The target is a haloacid dehalogenase-like hydrolase from Flavobacteriaceae.

Target sequence: MKISFDFDSTLSEPEMQELALKFISKGVDVSVTTSRREKMQGLNFSNEDLFEVTDKLGINRDKVVFTNFNPKYQYLKDFDMHFDDDEVEINDINNFPIKCIGFFFEPKVNTNLEKQY

Starting antibody Fv, numbered sequentially along each chain: VH: QVQLQESGPGLVKPSETLSLTCTVSGGSLSGYIWSWIRQPPGKGLEWIGYIKVGVATTYNPSLRSRVTISVDTSKNQFSLKLSSVTAADTAVYYCARLRTNTKDDEDGEEIWGQGTMVTVSS VL: DIQMTQSPSSLSASVGDRVTITCQASQDVLDFLNWYQQKPGKAPKLLIYDADKLETGVPSRFSGSGSGTDFTFTISSLQPEDIATYYCQQDGSLPLTFGLGTKVDIK

Predicted complex (target, then binder):
């Protein structure tokens, strides 16, 4: 079984990190598929925040797929599941002729949880 | 072994609804993508639509206003309805289970029915 | 809609010959390109999926290559049972679209 998570507003959230850890503990192959660019130009941007989370969860950095704003379904044909907060991406995945099933995650802002992070 | 068989009327009058059923034997409908494809006599193939059971149904935009694909899990069947038919809808109609990438290639193999001819005529 | 242009429209070859068919997509379809064989009065049969992967039970004399917009299908040694029409089909974008076919005959 191969499972993928978006990063921004998905795996960046504690709730989704906990879910990813449960899959990893059961031997599931977990990846990140993000619309981010792999290399940032012109500004002091980095993927440090993303790699801090993936390192903490034990997700190898070569399991991070950067789509550079291309549609995610193009990168998910070998995956069974993808979790994302973007309804357009989820709709595209579910309507495209791949085995992958998209699961919409709506992040909930909890003031107490935000203070912990 | 999974097998697909189309059934339905071979002759449909103009303006009526074409209705076909694909019966699946030897396998489950769930976890797969089930498609209808047609081929006018002596011409190429046209994708009509498919269903990812329990997930989504997707249609060719050229037919979307007239087409419905549905599933009957109790009969292990999926169906095609095409409304307001004309002579241009005369074709061989195929049902198929589309190829999916899986760990075991045999579980993901593509399977077609033998096809059924539908003629639209007065 | 992505148009699929196959070449040639027909060909004749001898048993044992190498046969090559090309397919060009009007837009980039990555490796989402399939090849089908259709014999008269029969349903199409998938031979190659994802540009270069052999479907279950398909003989190794069939192969595919390419990515993006330009794709090639090859029969390394033509057999009598390979008389058929061959279609490319893309599933990189909706709607799914087929080429017009290449009729292969034995001379």
């Amino acid at each position: 079984m191969k499972i993928s998570f978006d990063f921004d507003s998905t795996l960046s959230e504690p709730e989704m990190q906990e879910l990813a850890l449960k899959f990893i503990s059961k031997g599931v192959d977990v990846s990140v598929t993000t619309s981010r660019r792999e290399k940032m130009q012109g500004l002091n941007f980095s993927n440090e925040d993303l790699f801090e989370v993936t390192d903490k969860l034990g997700i190898n950095r070569d399991k991070v797929v950067f789509t550079n704003f291309n549609p995610k379904y193009q990168y998910l044909k070998d995956f069974d599941m993808h979790f994302d907060d973007d309804e357009v991406e989820i709709n595209d995945i579910n309507n495209f002729p791949i085995k992958c099933i998209g699961f919409f995650f709506e992040p909930k802002v909890n003031t107490n949880l935000e203070k912990q992070y | 072994q999974v097998q697909l068989q189309e059934s339905g009327p071979g002759l449909v009058k103009p303006s009526e609804t074409l209705s076909l059923t694909c019966t699946v034997s030897g396998g489950s409908l769930s976890g797969y993508i089930w498609s209808w494809i047609r081929q006018p006599p002596g011409k190429g193939l046209e994708w009509i639509g498919y269903i990812k059971v329990g997930v989504a149904t997707t249609y060719n935009p050229s037919l979307r206003s007239r087409v419905t694909i549905s599933v009957d899990t109790s009969k292990n069947q999926f169906s095609l309805k095409l409304s307001s038919v004309t002579a241009a809808d005369t074709a061989v109609y195929y049902c198929a289970r589309l190829r999916t990438n899986t760990k075991d290639d045999e579980d993901g193999e593509e399977i077609w029915g033998q096809g059924t001819m539908v003629t639209v005529s007065s | 809609d992505i148009q699929m242009t196959q070449s040639p429209s027909s060909l004749s070859a001898s048993v044992g010959d190498r046969v090559t068919i090309t397919c060009q997509a009007s837009q980039d379809v990555l490796d989402f390109l399939n090849w089908y064989q259709q014999k008269p009065g029969k349903a199409p049969k998938l031979l190659i999926y994802d540009a270069d992967k052999l479907e279950t039970g398909v003989p190794s004399r069939f192969s595919g290559s390419g990515s993006g917009t330009d794709f090639t299908f090859t029969i390394s040694s033509l057999q009598p049972e390979d008389i058929a029409t061959y279609y490319c089909q893309q599933d990189g974008s909706l709607p799914l679209t087929f080429g017009l076919g290449t009729k292969v005959d034995i001379k």

All structures and binding outcomes described here are predicted from models of the complex, not measured.

## Mutant 1

The heavy-chain Y50->T/T58->H variant is dropped, as it is predicted to bind far worse than the starting design, which serves as the baseline. Heavy-chain Y50 and T58 both hydrogen-bond to the backbone of target N95; T58 also bonds to its side chain, and Y50 rests against target P97. The mutant cannot be placed reliably on the target. A loosened hold on N95 is plausible, but the effects of the two replacements cannot be separated.

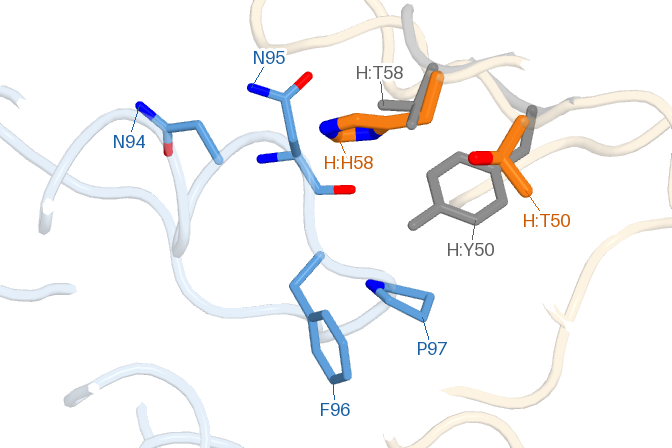
Heavy-chain Y50->T/T58->H is overlaid on the baseline pose, with old side chains in gray, new ones in orange and target N94, N95, F96 and P97 in blue. Dashes in these pictures mark polar contacts in a single prediction; only those that persist from model to model count as bonds in the text.

## Mutant 2

Light-chain D31->L/G92->A is expected to weaken binding greatly. In the baseline, light-chain D31 forms a salt bridge with target K77, and light-chain G92 grazes target Y73 and F96. Leucine cannot pair with a charge, and alanine adds a methyl group where space may be tight. Either could be responsible, and the model yields no dependable pose.

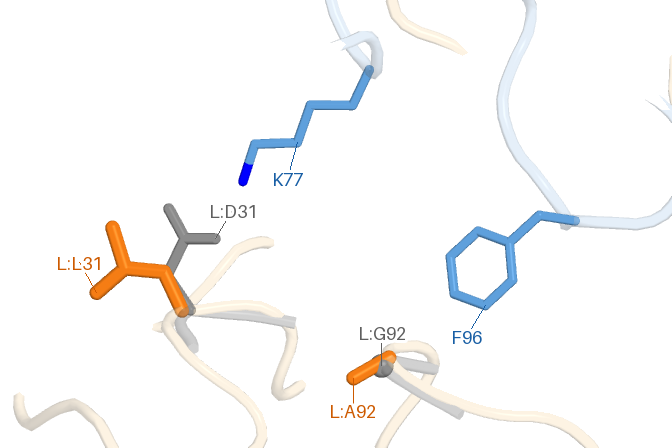
Light-chain D31->L/G92->A is overlaid on the baseline pose beside target K77 and F96.

## Mutant 3

The light-chain L30->T/L96->I mutation severely compromises predicted affinity. Light-chain L30 lies against target Q74, while light-chain L96 only brushes target P97. The shorter threonine may lose the first contact, and the different branching of isoleucine may fit poorly at the second. Both ideas are tentative, since the mutant's binding mode is unresolved.

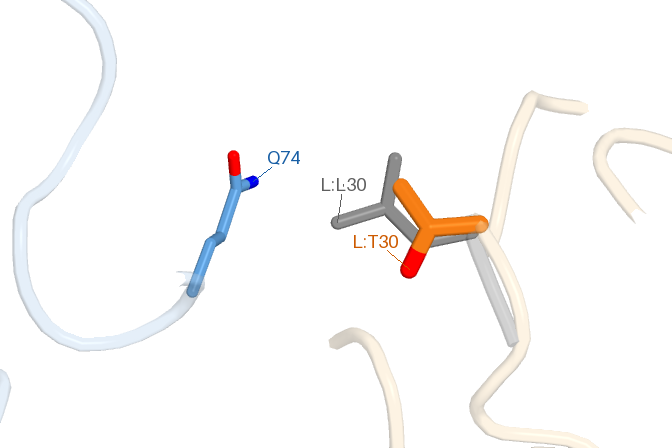
Light-chain L30->T is overlaid on the baseline pose beside target Q74.

## Mutant 4

In the mutant heavy-chain T57->D/light-chain L96->F, modeled binding is sharply diminished. The original residues make only marginal contact, with target N95 and P97 respectively, and no reliable complex emerges after replacement. Such light contacts do not explain so large a loss, although the added charge or bulk might.

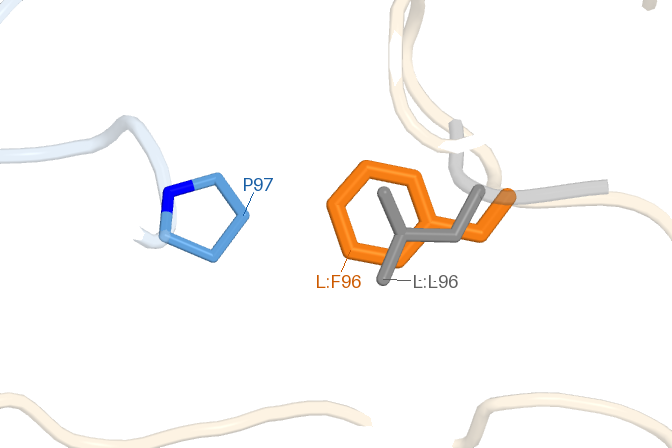
Light-chain L96->F is shown with target P97.

## Mutant 5

The computed result for heavy-chain K52->L/light-chain L30->T is much weaker binding. Heavy-chain K52 hydrogen-bonds to the backbone of target I93, N94, F96, I98 and C100, an arrangement well suited to an ammonium group. Leucine can make none of these bonds, which may be why the mutant has no well-defined pose. However, light-chain L30->T, beside target Q74, also occurs in mutant 3 and may contribute to both losses.

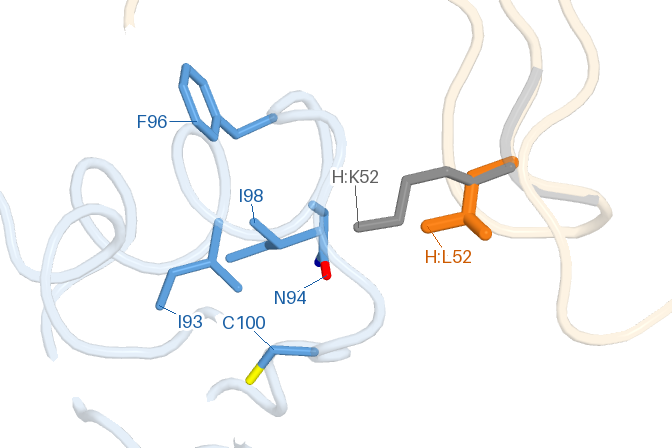
Heavy-chain K52->L is overlaid on the baseline pose among target I93, N94, F96, I98 and C100.

## Mutant 6

The heavy-chain D104->S variant shows essentially no predicted gain or loss and is not retained. Neither aspartate nor serine makes persistent contact with the target from this CDR-H3 position, which probably explains why the charge is dispensable.

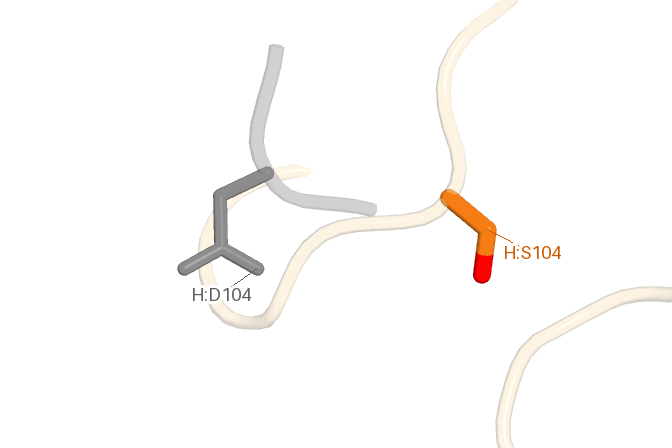
Heavy-chain D104->S is shown with the baseline overlaid on the new pose and no target residue near enough to draw.

## Mutant 7

Heavy-chain Y50->R is expected to weaken binding drastically. The replacement removes the tyrosine that bonds to the backbone of target N95 and lies against target P97, and the model no longer settles on an orientation. Arginine can donate hydrogen bonds but lacks an aromatic ring to set against proline. A need for that ring would also fit mutant 1.

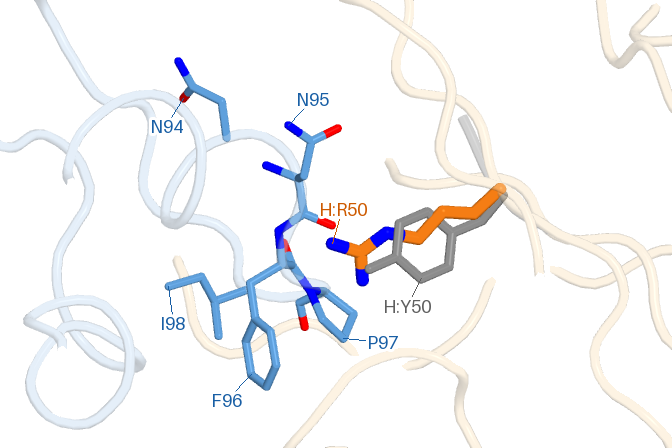
Heavy-chain Y50->R is overlaid on the baseline pose beside target N94 through I98.

## Mutant 8

The light-chain F32->L mutation largely spares predicted affinity, and the baseline is unchanged. Phenylalanine contacts target Q74, K77 and F96, whereas leucine keeps only K77. New packing appears between heavy-chain Y50 and target N95 and F96, and between light-chain L96 and target P97. These gains may offset the loss of the ring.

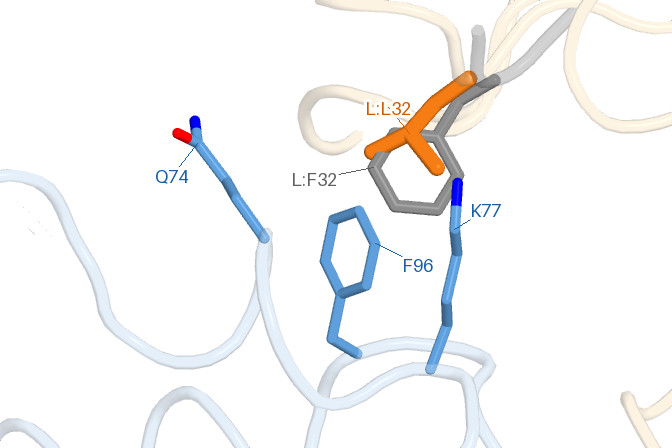
Light-chain F32->L is shown with target Q74, K77 and F96.

## Mutant 9

In the mutant heavy-chain T58->V/T102->S, modeled binding is enhanced, and both replacements enter the baseline. Heavy-chain V58 gives up threonine's hydrogen bonds to target N95 and instead packs against that residue. Heavy-chain S102, like the threonine before it, only skims target K99. The bonds from position 58 thus appear dispensable when a side chain of similar shape fills the space, but neither replacement can be credited alone.

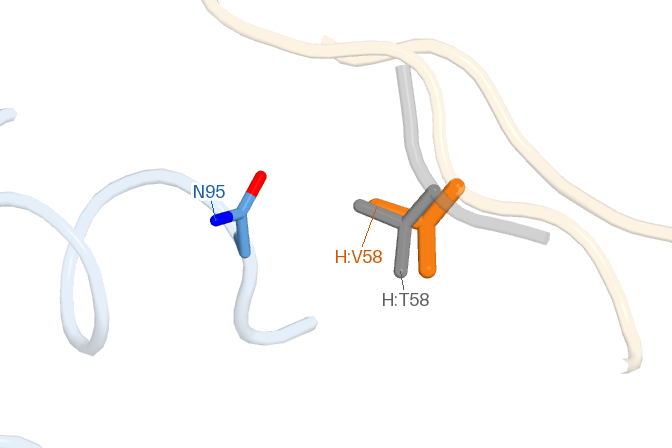
Heavy-chain T58->V is shown with target N95.

## Mutant 10

The computed result for heavy-chain A56->H/light-chain G92->V is far weaker binding than the new baseline. Heavy-chain A56 sits against target N95, and light-chain G92 lies at the edge of target Y73 and F96. Both replacements enlarge a small residue, so crowding is a reasonable inference, though there is no trustworthy pose to confirm it. As in mutant 2, the glycine replacement is not isolated.

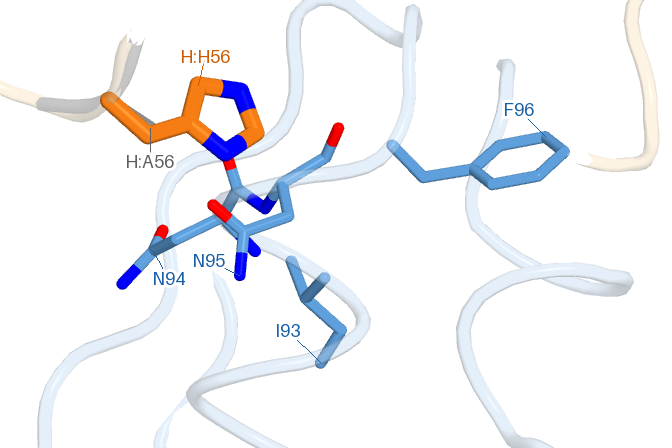
Heavy-chain A56->H is overlaid on the baseline pose beside target I93 through F96.

## Mutant 11

The light-chain D91->W variant is predicted to bind better and becomes the baseline. Aspartate scarcely reaches target F96 and P97, whereas tryptophan packs against target K77, F96 and I98. CDR-H3 contacts also shift: heavy-chain T100 gains contact with target I98, and heavy-chain S102 hydrogen-bonds to target D78, while heavy-chain N101 releases target K77 and D78. The benefit could come from the added packing or from removing a carboxylate beside a nonpolar patch.

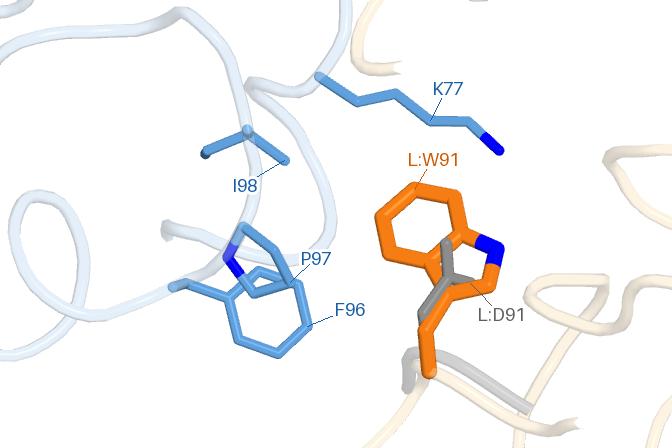
Light-chain D91->W is shown with target K77, F96, P97 and I98.

## Mutant 12

Light-chain D50->S is expected to leave binding about as it is and is not carried forward. The salt bridge to target K77 gives way to a glancing contact, and both heavy-chain T100 and light-chain W91 lose their packing against target I98. These losses do not account for the neutral result. Possibly light-chain D31 is a sufficient charge partner for the lysine.

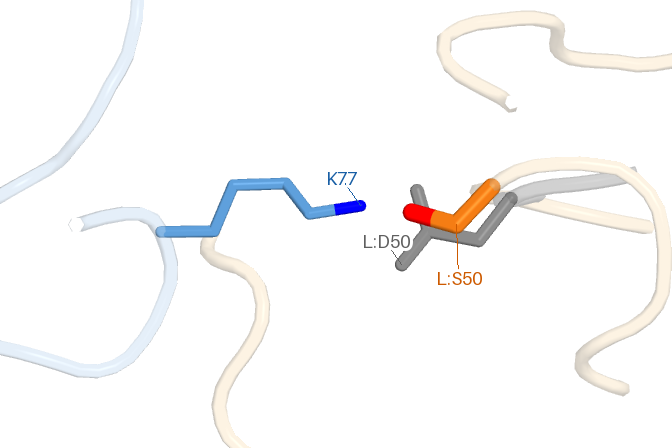
Light-chain D50->S is shown with target K77.

## Mutant 13

The light-chain F32->Y mutation compromises predicted affinity and is dropped. Tyrosine still lies against target K77 and F96, but exchanges packing on target Q74 for a hydrogen bond to its backbone. Since leucine is tolerated here on an earlier baseline, the position may prefer a nonpolar side chain, with the new bond failing to repay the cost of desolvating a hydroxyl.

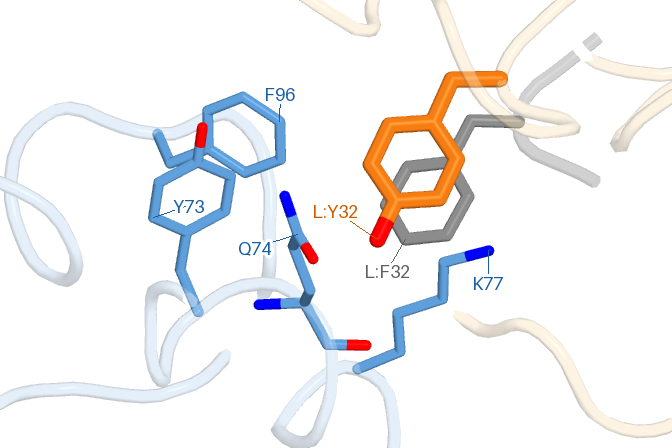
Light-chain F32->Y is shown with target Y73, Q74, K77 and F96.

## Mutant 14

In the mutant light-chain W91->L, modeled binding is approximately preserved, and tryptophan stays in the baseline. Leucine trades the packing against target K77, F96 and I98 for faint contact with F96 and P97. Heavy-chain T100 loses target I98, while heavy-chain N101 regains its contact with target K77 and its hydrogen bond to target D78. The gain in mutant 11 may therefore owe more to removing aspartate than to the indole ring, although the restored contacts could also compensate.

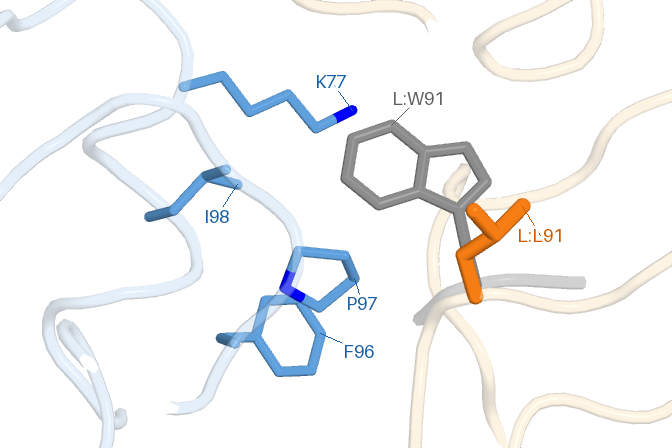
Light-chain W91->L is shown with target K77, F96, P97 and I98.

## Mutant 15

The computed result for heavy-chain I33->Y is much weaker binding, so the baseline stands. Isoleucine fits against target P97 and I98, matching aliphatic surface to aliphatic surface. With tyrosine, no convincing complex forms, possibly because the larger ring cannot be accommodated against this loop.

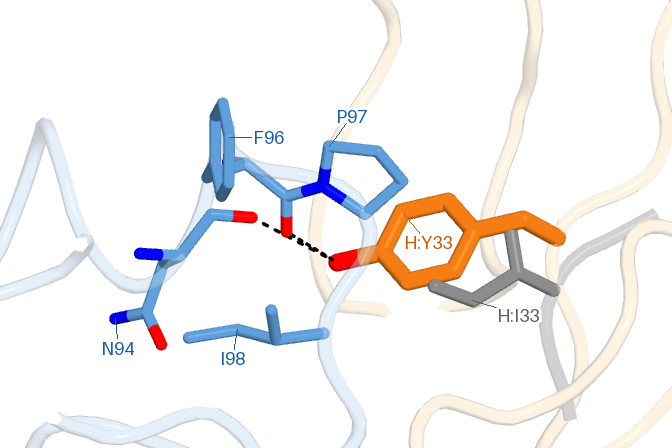
Heavy-chain I33->Y is shown with target N94, F96, P97 and I98.

## Final design

The best design is mutant 11, which carries heavy-chain T58->V/T102->S and light-chain D91->W. It is predicted to bind far better than the starting design, and its interface is modeled with moderate confidence.

Final sequence: VH: QVQLQESGPGLVKPSETLSLTCTVSGGSLSGYIWSWIRQPPGKGLEWIGYIKVGVATVYNPSLRSRVTISVDTSKNQFSLKLSSVTAADTAVYYCARLRTNSKDDEDGEEIWGQGTMVTVSS VL: DIQMTQSPSSLSASVGDRVTITCQASQDVLDFLNWYQQKPGKAPKLLIYDADKLETGVPSRFSGSGSGTDFTFTISSLQPEDIATYYCQQWGSLPLTFGLGTKVDIK

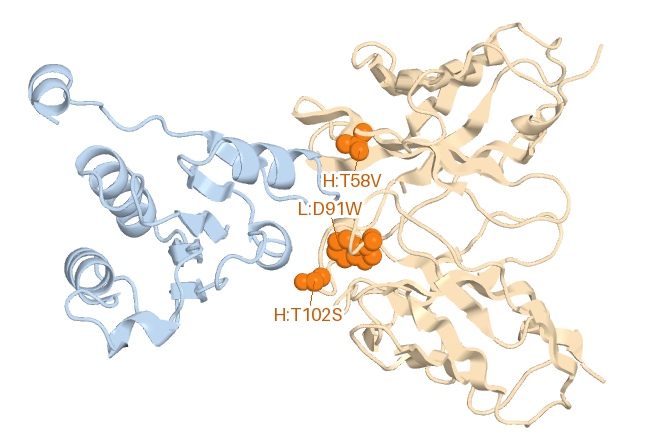
The final complex is shown with the target in pale blue, the binder in pale orange and the side chains that differ from the start as orange spheres.

## What the predictions favor

The predictions favor a binder that grips the target segment from I93 to I101 through backbone hydrogen bonds and close nonpolar packing. Heavy-chain Y50 and K52 supply the bonds, and heavy-chain I33 supplies an aliphatic surface for target P97 and I98. Single replacements support the roles of Y50 and I33, while the case for K52 rests on its contacts and a double mutant. Compact nonpolar residues at heavy-chain V55, A56 and V58 cover target N94, N95 and I101, and heavy-chain T100, N101 and S102 meet target I98, K99 and D78.

Around target K77 and F96, the models favor hydrophobic side chains: tryptophan or leucine at light-chain 91, and phenylalanine or leucine at light-chain 32. Light-chain D31 and D50 both pair with the lysine, though serine can stand in for D50.

The choices to avoid are arginine at heavy-chain 50, tyrosine at heavy-chain 33 or light-chain 32, and aspartate at light-chain 91. Paired replacements also argue, less conclusively, against enlarging heavy-chain A56 or light-chain G92, adding an acid at heavy-chain 57, or disturbing light-chain L30, D31 and L96.